# Mutations in a nanobody designed against a MaoC family dehydratase

The starting design was a 112-residue nanobody that met its target, a MaoC family dehydratase from Erythrobacteraceae, mainly through CDR1 and CDR2. All structures were modelled, so every effect on binding is a prediction rather than a measurement. Numbering is sequential along each chain, not by an antibody scheme.

Target: MTQAIRFDDYAAFDALAARGYAPWGEPVAIEREAVAAFQRVTGAAGDAATIPGLMLQAMLPRLTPGHDWSVTGAKGALNLGSPMIRFDPAVPSGARLQGRSKLSFARPHPKGTLMALDFELREQGCEAPCLTSTIELLYLGEPA

Starting design: EVQLVESGGGLVQAGGSLRLSCVASGIPFSSWNWAWYRQPPGNERDWVATIIIGITIYADSVKGRFTVSRDNAKNTLYLQMNSLEPEDTATYYCWDQSLGIWGQGTLVTVSS

Computed backbone of the complex, before any changes:
Amino acid sequence: MTQAIRFDDYAAFDALAARGYAPWGEPVAIEREAVAAFQRVTGAAGDAATIPGLMLQAMLPRLTPGHDWSVTGAKGALNLGSPMIRFDPAVPSGARLQGRSKLSFARPHPKGTLMALDFELREQGCEAPCLTSTIELLYLGEPA
Amino acid sequence: EVQLVESGGGLVQAGGSLRLSCVASGIPFSSWNWAWYRQPPGNERDWVATIIIGITIYADSVKGRFTVSRDNAKNTLYLQMNSLEPEDTATYYCWDQSLGIWGQGTLVTVSS
């Protein structure tokens, strides 16, 4: 069941932000073959023994579960990028990764609503995350 | 070659359902911002729904009737359309913000 929230309902977004991180997702393996393909596409050298940190970032949509809420009333949404990406420690190829996310904030923007989401990835069985990242989204629209 | 290919369109009676698919090929990573648009006959292309990093977003006209989802293993975007109305008649397009590309479209016709 998905809670529908208008893109300009900041009280509702504040309530979502107060929930903190969702539970960790199901583990997903990133195989050496995939790492090698990423290195070839990006022109990186190496034996694909460890997963590049930027590959972890690029795969966040695959590695993190969806939310139990949706956004309505907007005319579209854009990924504006990431103001922060950190990756440490190194993760071996073949590792099984779990992701989770939380809403950090949503606030007015001249073109609609700016939303920040925080993400973490961890290797299955590890306590500390191997990636932390913030992604900013822009919902386009006129307030009601 | 990088491509988005829509399928699943067709003729359906009002009140019926369809599921559209959009398969992305030719890329080694998951798409981040993936959307459905539609172009009704004689009209401009309108946004329908987006999935962006696990968040689903809907136009008011389809809220509660349409559901966007993705299958990460198949790199496929879905649009489940329920309670279809004649006003939903359009060519439906898949769009990927990361790639800056559109699919070819799939026609949906809803008869009264």
């Amino acid at each position: 069941m998905t809670q529908a929230i208008r893109f300009d309902d900041y009280a509702a977004f504040d309530a979502l932000a107060a929930r903190g991180y969702a539970p960790w997702g199901e583990p997903v393996a990133i195989e050496r073959e995939a790492v090698a393909a990423f290195q070839r596409v990006t022109g990186a050298a190496g034996d694909a023994a460890t997963i590049p940190g930027l590959m972890l970032q690029a795969m966040l949509p695959r590695l993190t579960p969806g939310h139990d809420w949706s956004v309505t009333g907007a005319k579209g949404a854009l990924n504006l990028g990431s103001p922060m990406i950190r990756f440490d420690p190194a993760v071996p190829s073949g590792a099984r990764l779990q992701g989770r996310s939380k809403l950090s904030f949503a606030r007015p923007h001249p073109k609609g609503t700016l939303m920040a989401l925080d993400f973490e990835l961890r290797e299955q069985g590890c306590e500390a995350p191997c990636l932390t990242s913030t992604i900013e989204l822009l919902y386009l629209g006129e307030p009601a | 070659e990088v491509q988005l290919v829509e399928s699943g369109g067709g003729l359906v009676q009002a009140g019926g359902s369809l599921r559209l698919s959009c398969v992305a090929s030719g890329i080694p990573f998951s798409s981040w911002n993936w959307a459905w648009y539609r172009q009704p006959p004689g009209n401009e292309r309108d946004w329908v729904a987006t999935i962006i990093i696990g968040i689903t977003i809907y136009a008011d006209s389809v809220k509660g009737r349409f559901t966007v989802s993705r299958d990460n293993a198949k790199n496929t975007l879905y649009l489940q359309m329920n309670s279809l109305e004649p006003e939903d008649t359009a060519t439906y397009y898949c769009w990927d913000q990361s790639l800056g590309i559109w699919g070819q479209g799939t026609l949906v016709t809803v008869s009264s």

In CDR1, Trp32 lay against the target's helical residues Gln57, Ala58 and Pro61. CDR2 laid isoleucines 52, 53, 55 and 57 over largely hydrophobic strand residues, while its backbone hydrogen-bonded to the target's His67 and Val71. From CDR3, Gln97 reached the target's Leu78.

## Isoleucine 53 to leucine and threonine 56 to glutamate

Mutating isoleucine 53 to leucine and threonine 56 to glutamate was predicted to improve binding, and this design became the running best. Leu53 kept the target's Phe119 and Ile135, added Pro61 and formed a backbone hydrogen bond to His67, although the binder's Ile52 lost the target's Leu78. Glu56 preserved the backbone bond with the target's Val71. Leucine may have fitted this hydrophobic patch better, but neither mutation was tested alone.

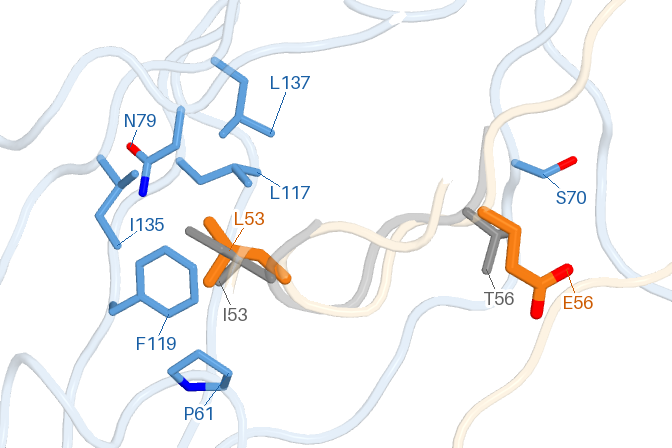
Isoleucine 53 to leucine and threonine 56 to glutamate (old side chains gray, new orange), with target residues including Pro61, Phe119 and Ile135 in blue. Only one of the repeated predictions is pictured each time, with dashes for its possible hydrogen bonds; only those that persist from model to model count as bonds in the text.

## Glycine 54 to tyrosine and isoleucine 55 to lysine

Together, glycine 54 to tyrosine and isoleucine 55 to lysine were predicted to impair binding severely. Gly54 had grazed the target's Gly66 and His67, and Ile55 had rested against His67 and Trp69. The mutant could not be placed reliably, so crowding by the ring and burial of the charge remained only possible causes.

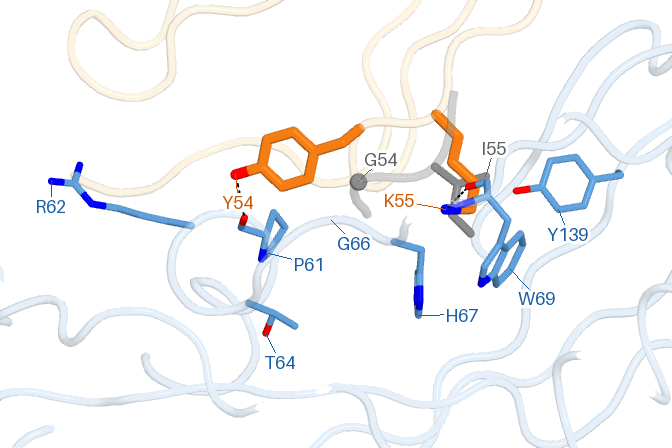
Glycine 54 to tyrosine and isoleucine 55 to lysine, with target Gly66, His67 and Trp69.

## Asparagine 33 to isoleucine

Predicted binding was greatly impaired by asparagine 33 to isoleucine in CDR1. Isoleucine touched the target's Leu78 and Asn79 but lost asparagine's hydrogen bond to the Ala77 backbone. The binder's Gln97 and Ile52 also lost their links to the target's Asn79. Exposed backbone there apparently needed a polar partner.

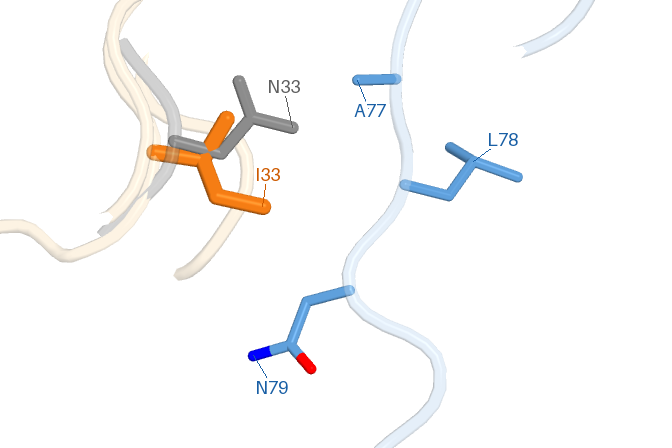
Asparagine 33 to isoleucine, with target Ala77, Leu78 and Asn79.

## Glutamine 97 to methionine

Glutamine 97 to methionine was also predicted to impair binding sharply. Both side chains touched the target's Leu78, but only glutamine hydrogen-bonded to the Asn79 backbone. Since they are similar in size, the missing amide was the likely cause.

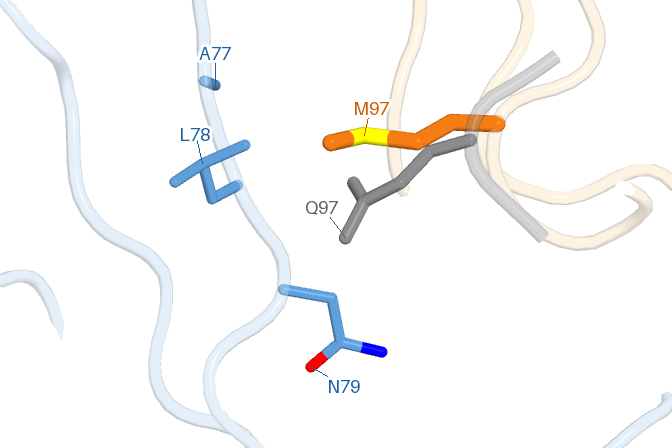
Glutamine 97 to methionine, with target Ala77, Leu78 and Asn79.

## Alanine 59 to tyrosine

Changing alanine 59 to tyrosine, late in CDR2, was predicted to impair binding. Alanine had brushed the target's Ala74, and tyrosine found no lasting partner. So small a contact change did not explain the result.

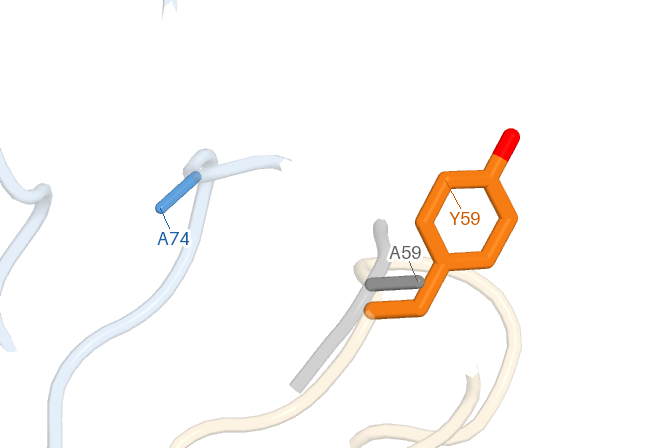
Alanine 59 to tyrosine, with target Ala74.

## Serine 31 to glycine

Serine 31 to glycine was predicted to improve binding and was carried into the running best. Either residue only skimmed the target's Pro61. Elsewhere, the binder's Ile52 gained the target's Ala77 and Leu78, while its Ser30 left Pro61 and its Arg70 approached the like-charged target Arg62. Glycine's flexibility may have let CDR1 and its neighbours settle differently.

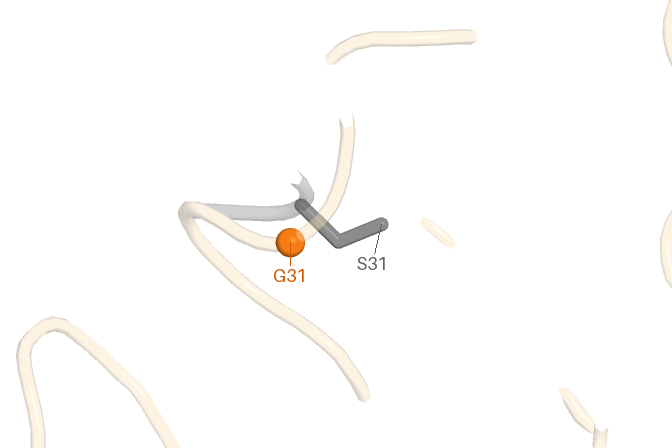
Serine 31 to glycine, with no target residue near enough to be drawn.

## Tryptophan 32 to leucine

A large impairment of binding was predicted for tryptophan 32 to leucine. The indole had spanned the target's Gln57, Ala58, Pro61 and Ile135 and hydrogen-bonded to the Ala58 backbone. Leucine retained only Pro61, suggesting that hydrophobicity could not replace tryptophan's breadth and hydrogen-bond donor.

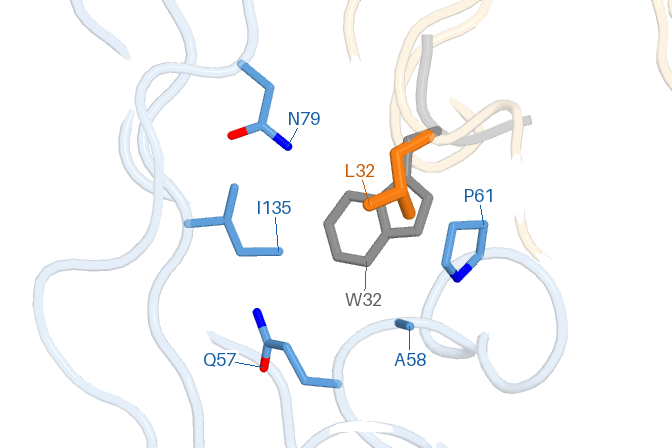
Tryptophan 32 to leucine, with target Gln57, Ala58, Pro61 and Ile135.

## Isoleucine 57 to valine

Isoleucine 57 to valine was predicted to improve binding, and valine joined the running best. Both residues lay against the target's Val71 and Tyr139, so the contacts did not explain the gain. Valine remains a strand-favoring, β-branched residue and perhaps fitted more easily.

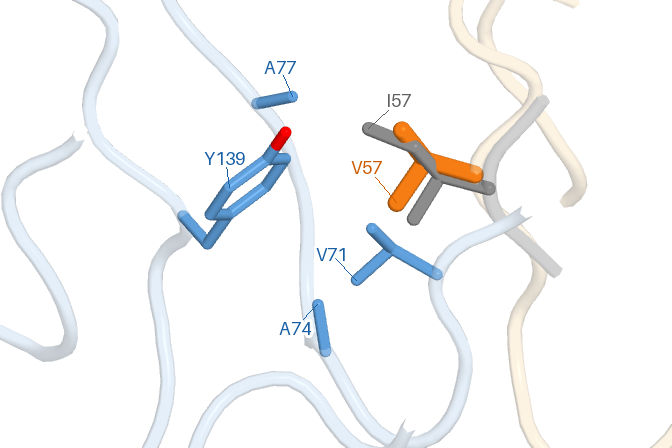
Isoleucine 57 to valine, with target Val71, Ala77 and Tyr139.

## Tryptophan 32 to glutamine and glutamine 97 to tyrosine

Combining tryptophan 32 to glutamine with glutamine 97 to tyrosine was predicted to impair binding. Gln32 hydrogen-bonded to the target's Gln57 and Ala58 backbone and kept Pro61, but lost Ile135. Tyr97 gave up Asn79 and scarcely reached Leu78 on the target. Either loss could have been responsible.

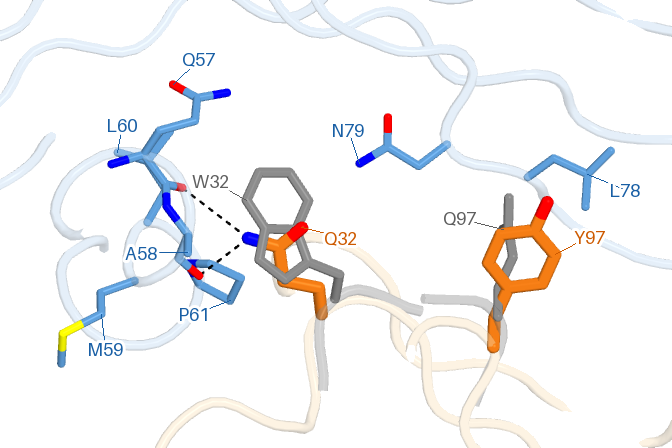
Tryptophan 32 to glutamine and glutamine 97 to tyrosine, with target Gln57, Ala58, Pro61, Leu78 and Asn79.

## Isoleucine 55 to threonine

With isoleucine 55 to threonine, predicted binding was impaired. Threonine stayed against the target's His67 and Trp69 and added a hydrogen bond to His67. Among other rearrangements, however, the binder's Leu53 lost its bond to that histidine, and its Phe29 left the target's Phe38. These aromatic neighbours seemed to prefer a nonpolar partner.

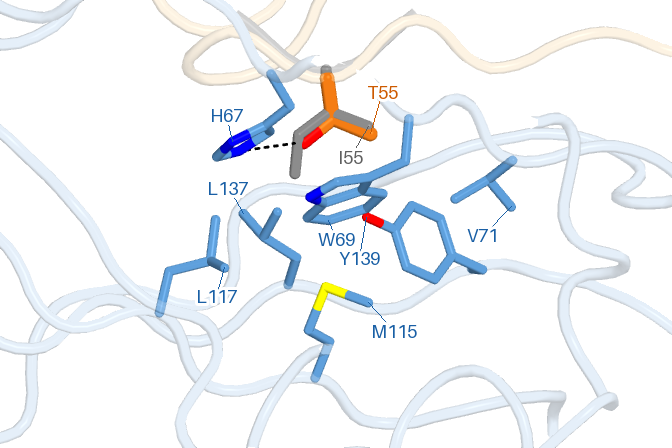
Isoleucine 55 to threonine, with target His67, Trp69 and Tyr139.

## Glutamate 56 to leucine and glutamine 97 to tyrosine

Glutamate 56 to leucine, paired with glutamine 97 to tyrosine, was predicted to impair binding severely. Leu56 kept the backbone bond with the target's Val71, while Tyr97 touched Leu78 but lost the Asn79 hydrogen bond. The binder's Phe29 and Leu53 also lost their links to the target's Phe38 and His67, respectively. The result fitted a need for glutamine, though Leu56 may have contributed.

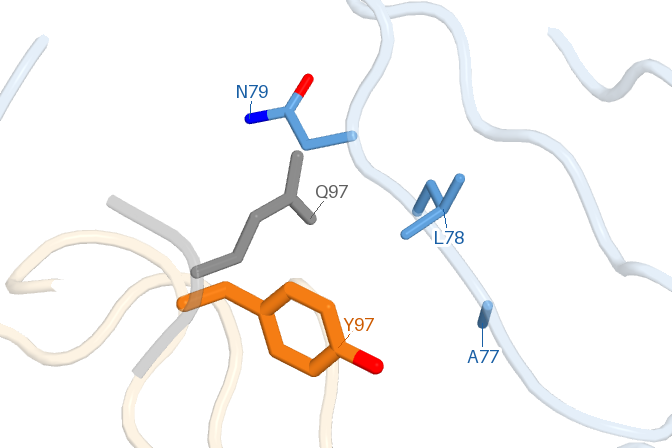
Glutamine 97 to tyrosine, with target Ala77, Leu78 and Asn79.

## Phenylalanine 29 to tyrosine

Phenylalanine 29 to tyrosine was predicted to leave binding essentially unchanged, and the running best kept phenylalanine. Contact with the target's Phe38 gave way to a backbone hydrogen bond to Arg62. The binder's Ser30 and Trp32 gained the target's Ala58 and Leu60, respectively, perhaps balancing the loss.

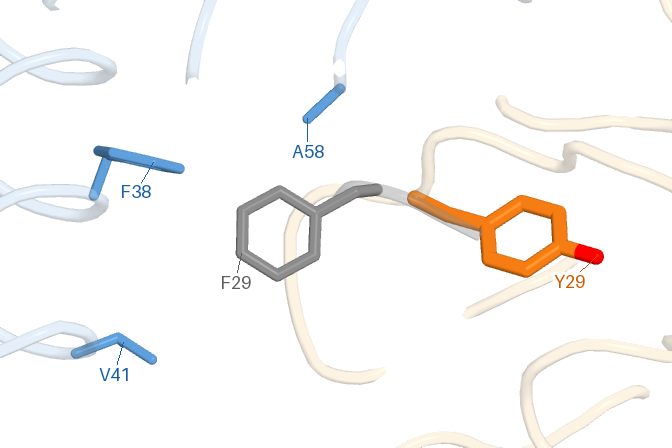
Phenylalanine 29 to tyrosine, with target Phe38, Val41 and Ala58.

## Phenylalanine 29 to alanine and isoleucine 55 to asparagine

Binding was predicted to be greatly impaired by phenylalanine 29 to alanine with isoleucine 55 to asparagine. Ala29 lost the target's Phe38 and only grazed Arg62. Asn55 remained against the target's His67 and Trp69 and hydrogen-bonded to His67 and Tyr139. The new bonds apparently did not repay the hydrophobic surface removed, though the two mutations' shares were unknown.

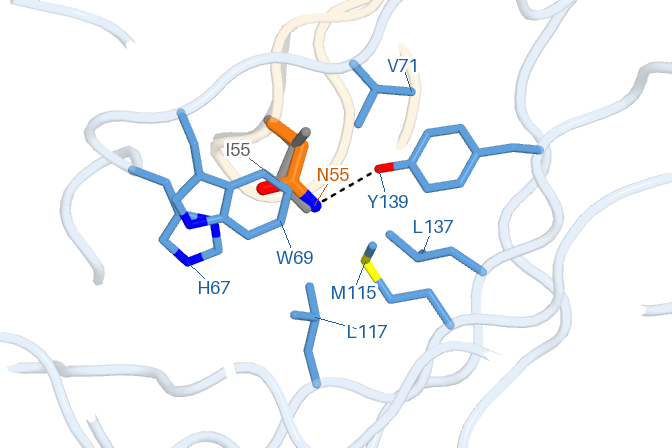
Isoleucine 55 to asparagine, with target His67, Trp69 and Tyr139.

## Valine 57 to methionine and tyrosine 58 to leucine

Valine 57 to methionine and tyrosine 58 to leucine were jointly predicted to impair binding sharply. Met57 added the target's Gly76 and Ala77 to its contacts, but Leu58 lost Ser70 and the backbone bonds with Val71 and Gly73. The salt bridge from the binder's Asp60 to the target's Arg6 also disappeared. One or both mutations probably disturbed the strand pairing.

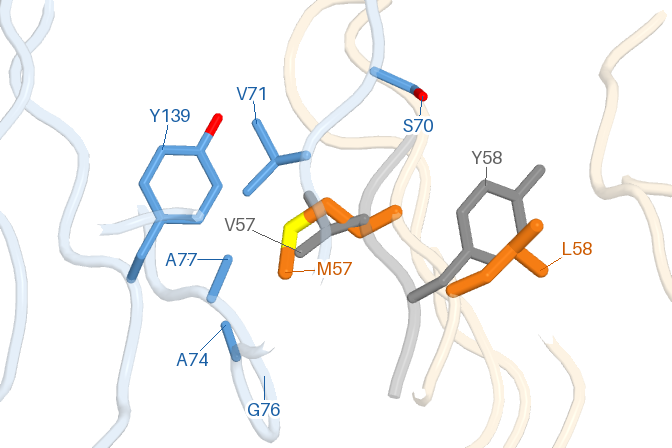
Valine 57 to methionine and tyrosine 58 to leucine, with target Ser70, Val71, Gly76, Ala77 and Tyr139.

## Isoleucine 27 to tyrosine and glycine 54 to threonine

Isoleucine 27 to tyrosine with glycine 54 to threonine was predicted to impair binding. Neither residue at position 27 held a persistent target contact. Thr54 reached the target's Thr64 and Pro65 and hydrogen-bonded to His67, but the binder's Leu53 lost its own bond to that histidine. A side chain at 54 may have strained the loop, although it was not tested alone.

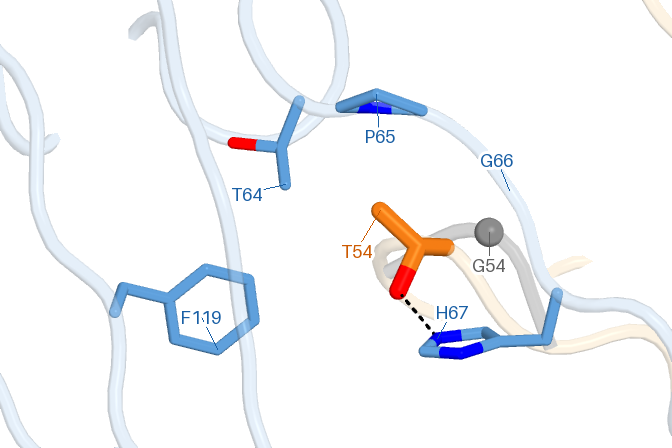
Glycine 54 to threonine, with target Thr64, Pro65, Gly66 and His67.

## The final design and the target's preferences

The best design overall carried serine 31 to glycine, isoleucine 53 to leucine, threonine 56 to glutamate and isoleucine 57 to valine. It was predicted to bind far better than the starting design, with a confidently modelled interface.

Final design: EVQLVESGGGLVQAGGSLRLSCVASGIPFSGWNWAWYRQPPGNERDWVATIILGIEVYADSVKGRFTVSRDNAKNTLYLQMNSLEPEDTATYYCWDQSLGIWGQGTLVTVSS

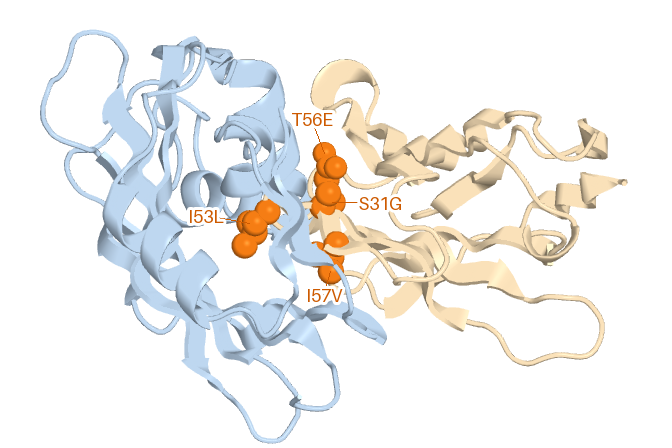
The final complex, with the target pale blue, the binder pale orange and the side chains that differ from the start as orange spheres.

The predictions favored a hydrophobic CDR2 face: Ile52 over the target's residues 77 to 79, Leu53 against Phe119 and Ile135, Ile55 beside His67 and Trp69, and a compact Val57 against Val71 and Tyr139. Backbone bonds from the binder's Glu56 and Tyr58 held this face along the target's strand at Val71. Around it, the models preferred the broad Trp32 against the target's helix, and amides at binder positions 33 and 97 to satisfy the backbone of the target's Ala77 and Asn79.

Small residues were favored at binder positions 31, 59 and probably 54, while position 29 accepted phenylalanine or tyrosine. The predictions argued against shrinking Trp32, replacing either amide with a hydrophobic side chain, making position 55 polar or disturbing the strand pairing, even when the mutation added contacts of its own.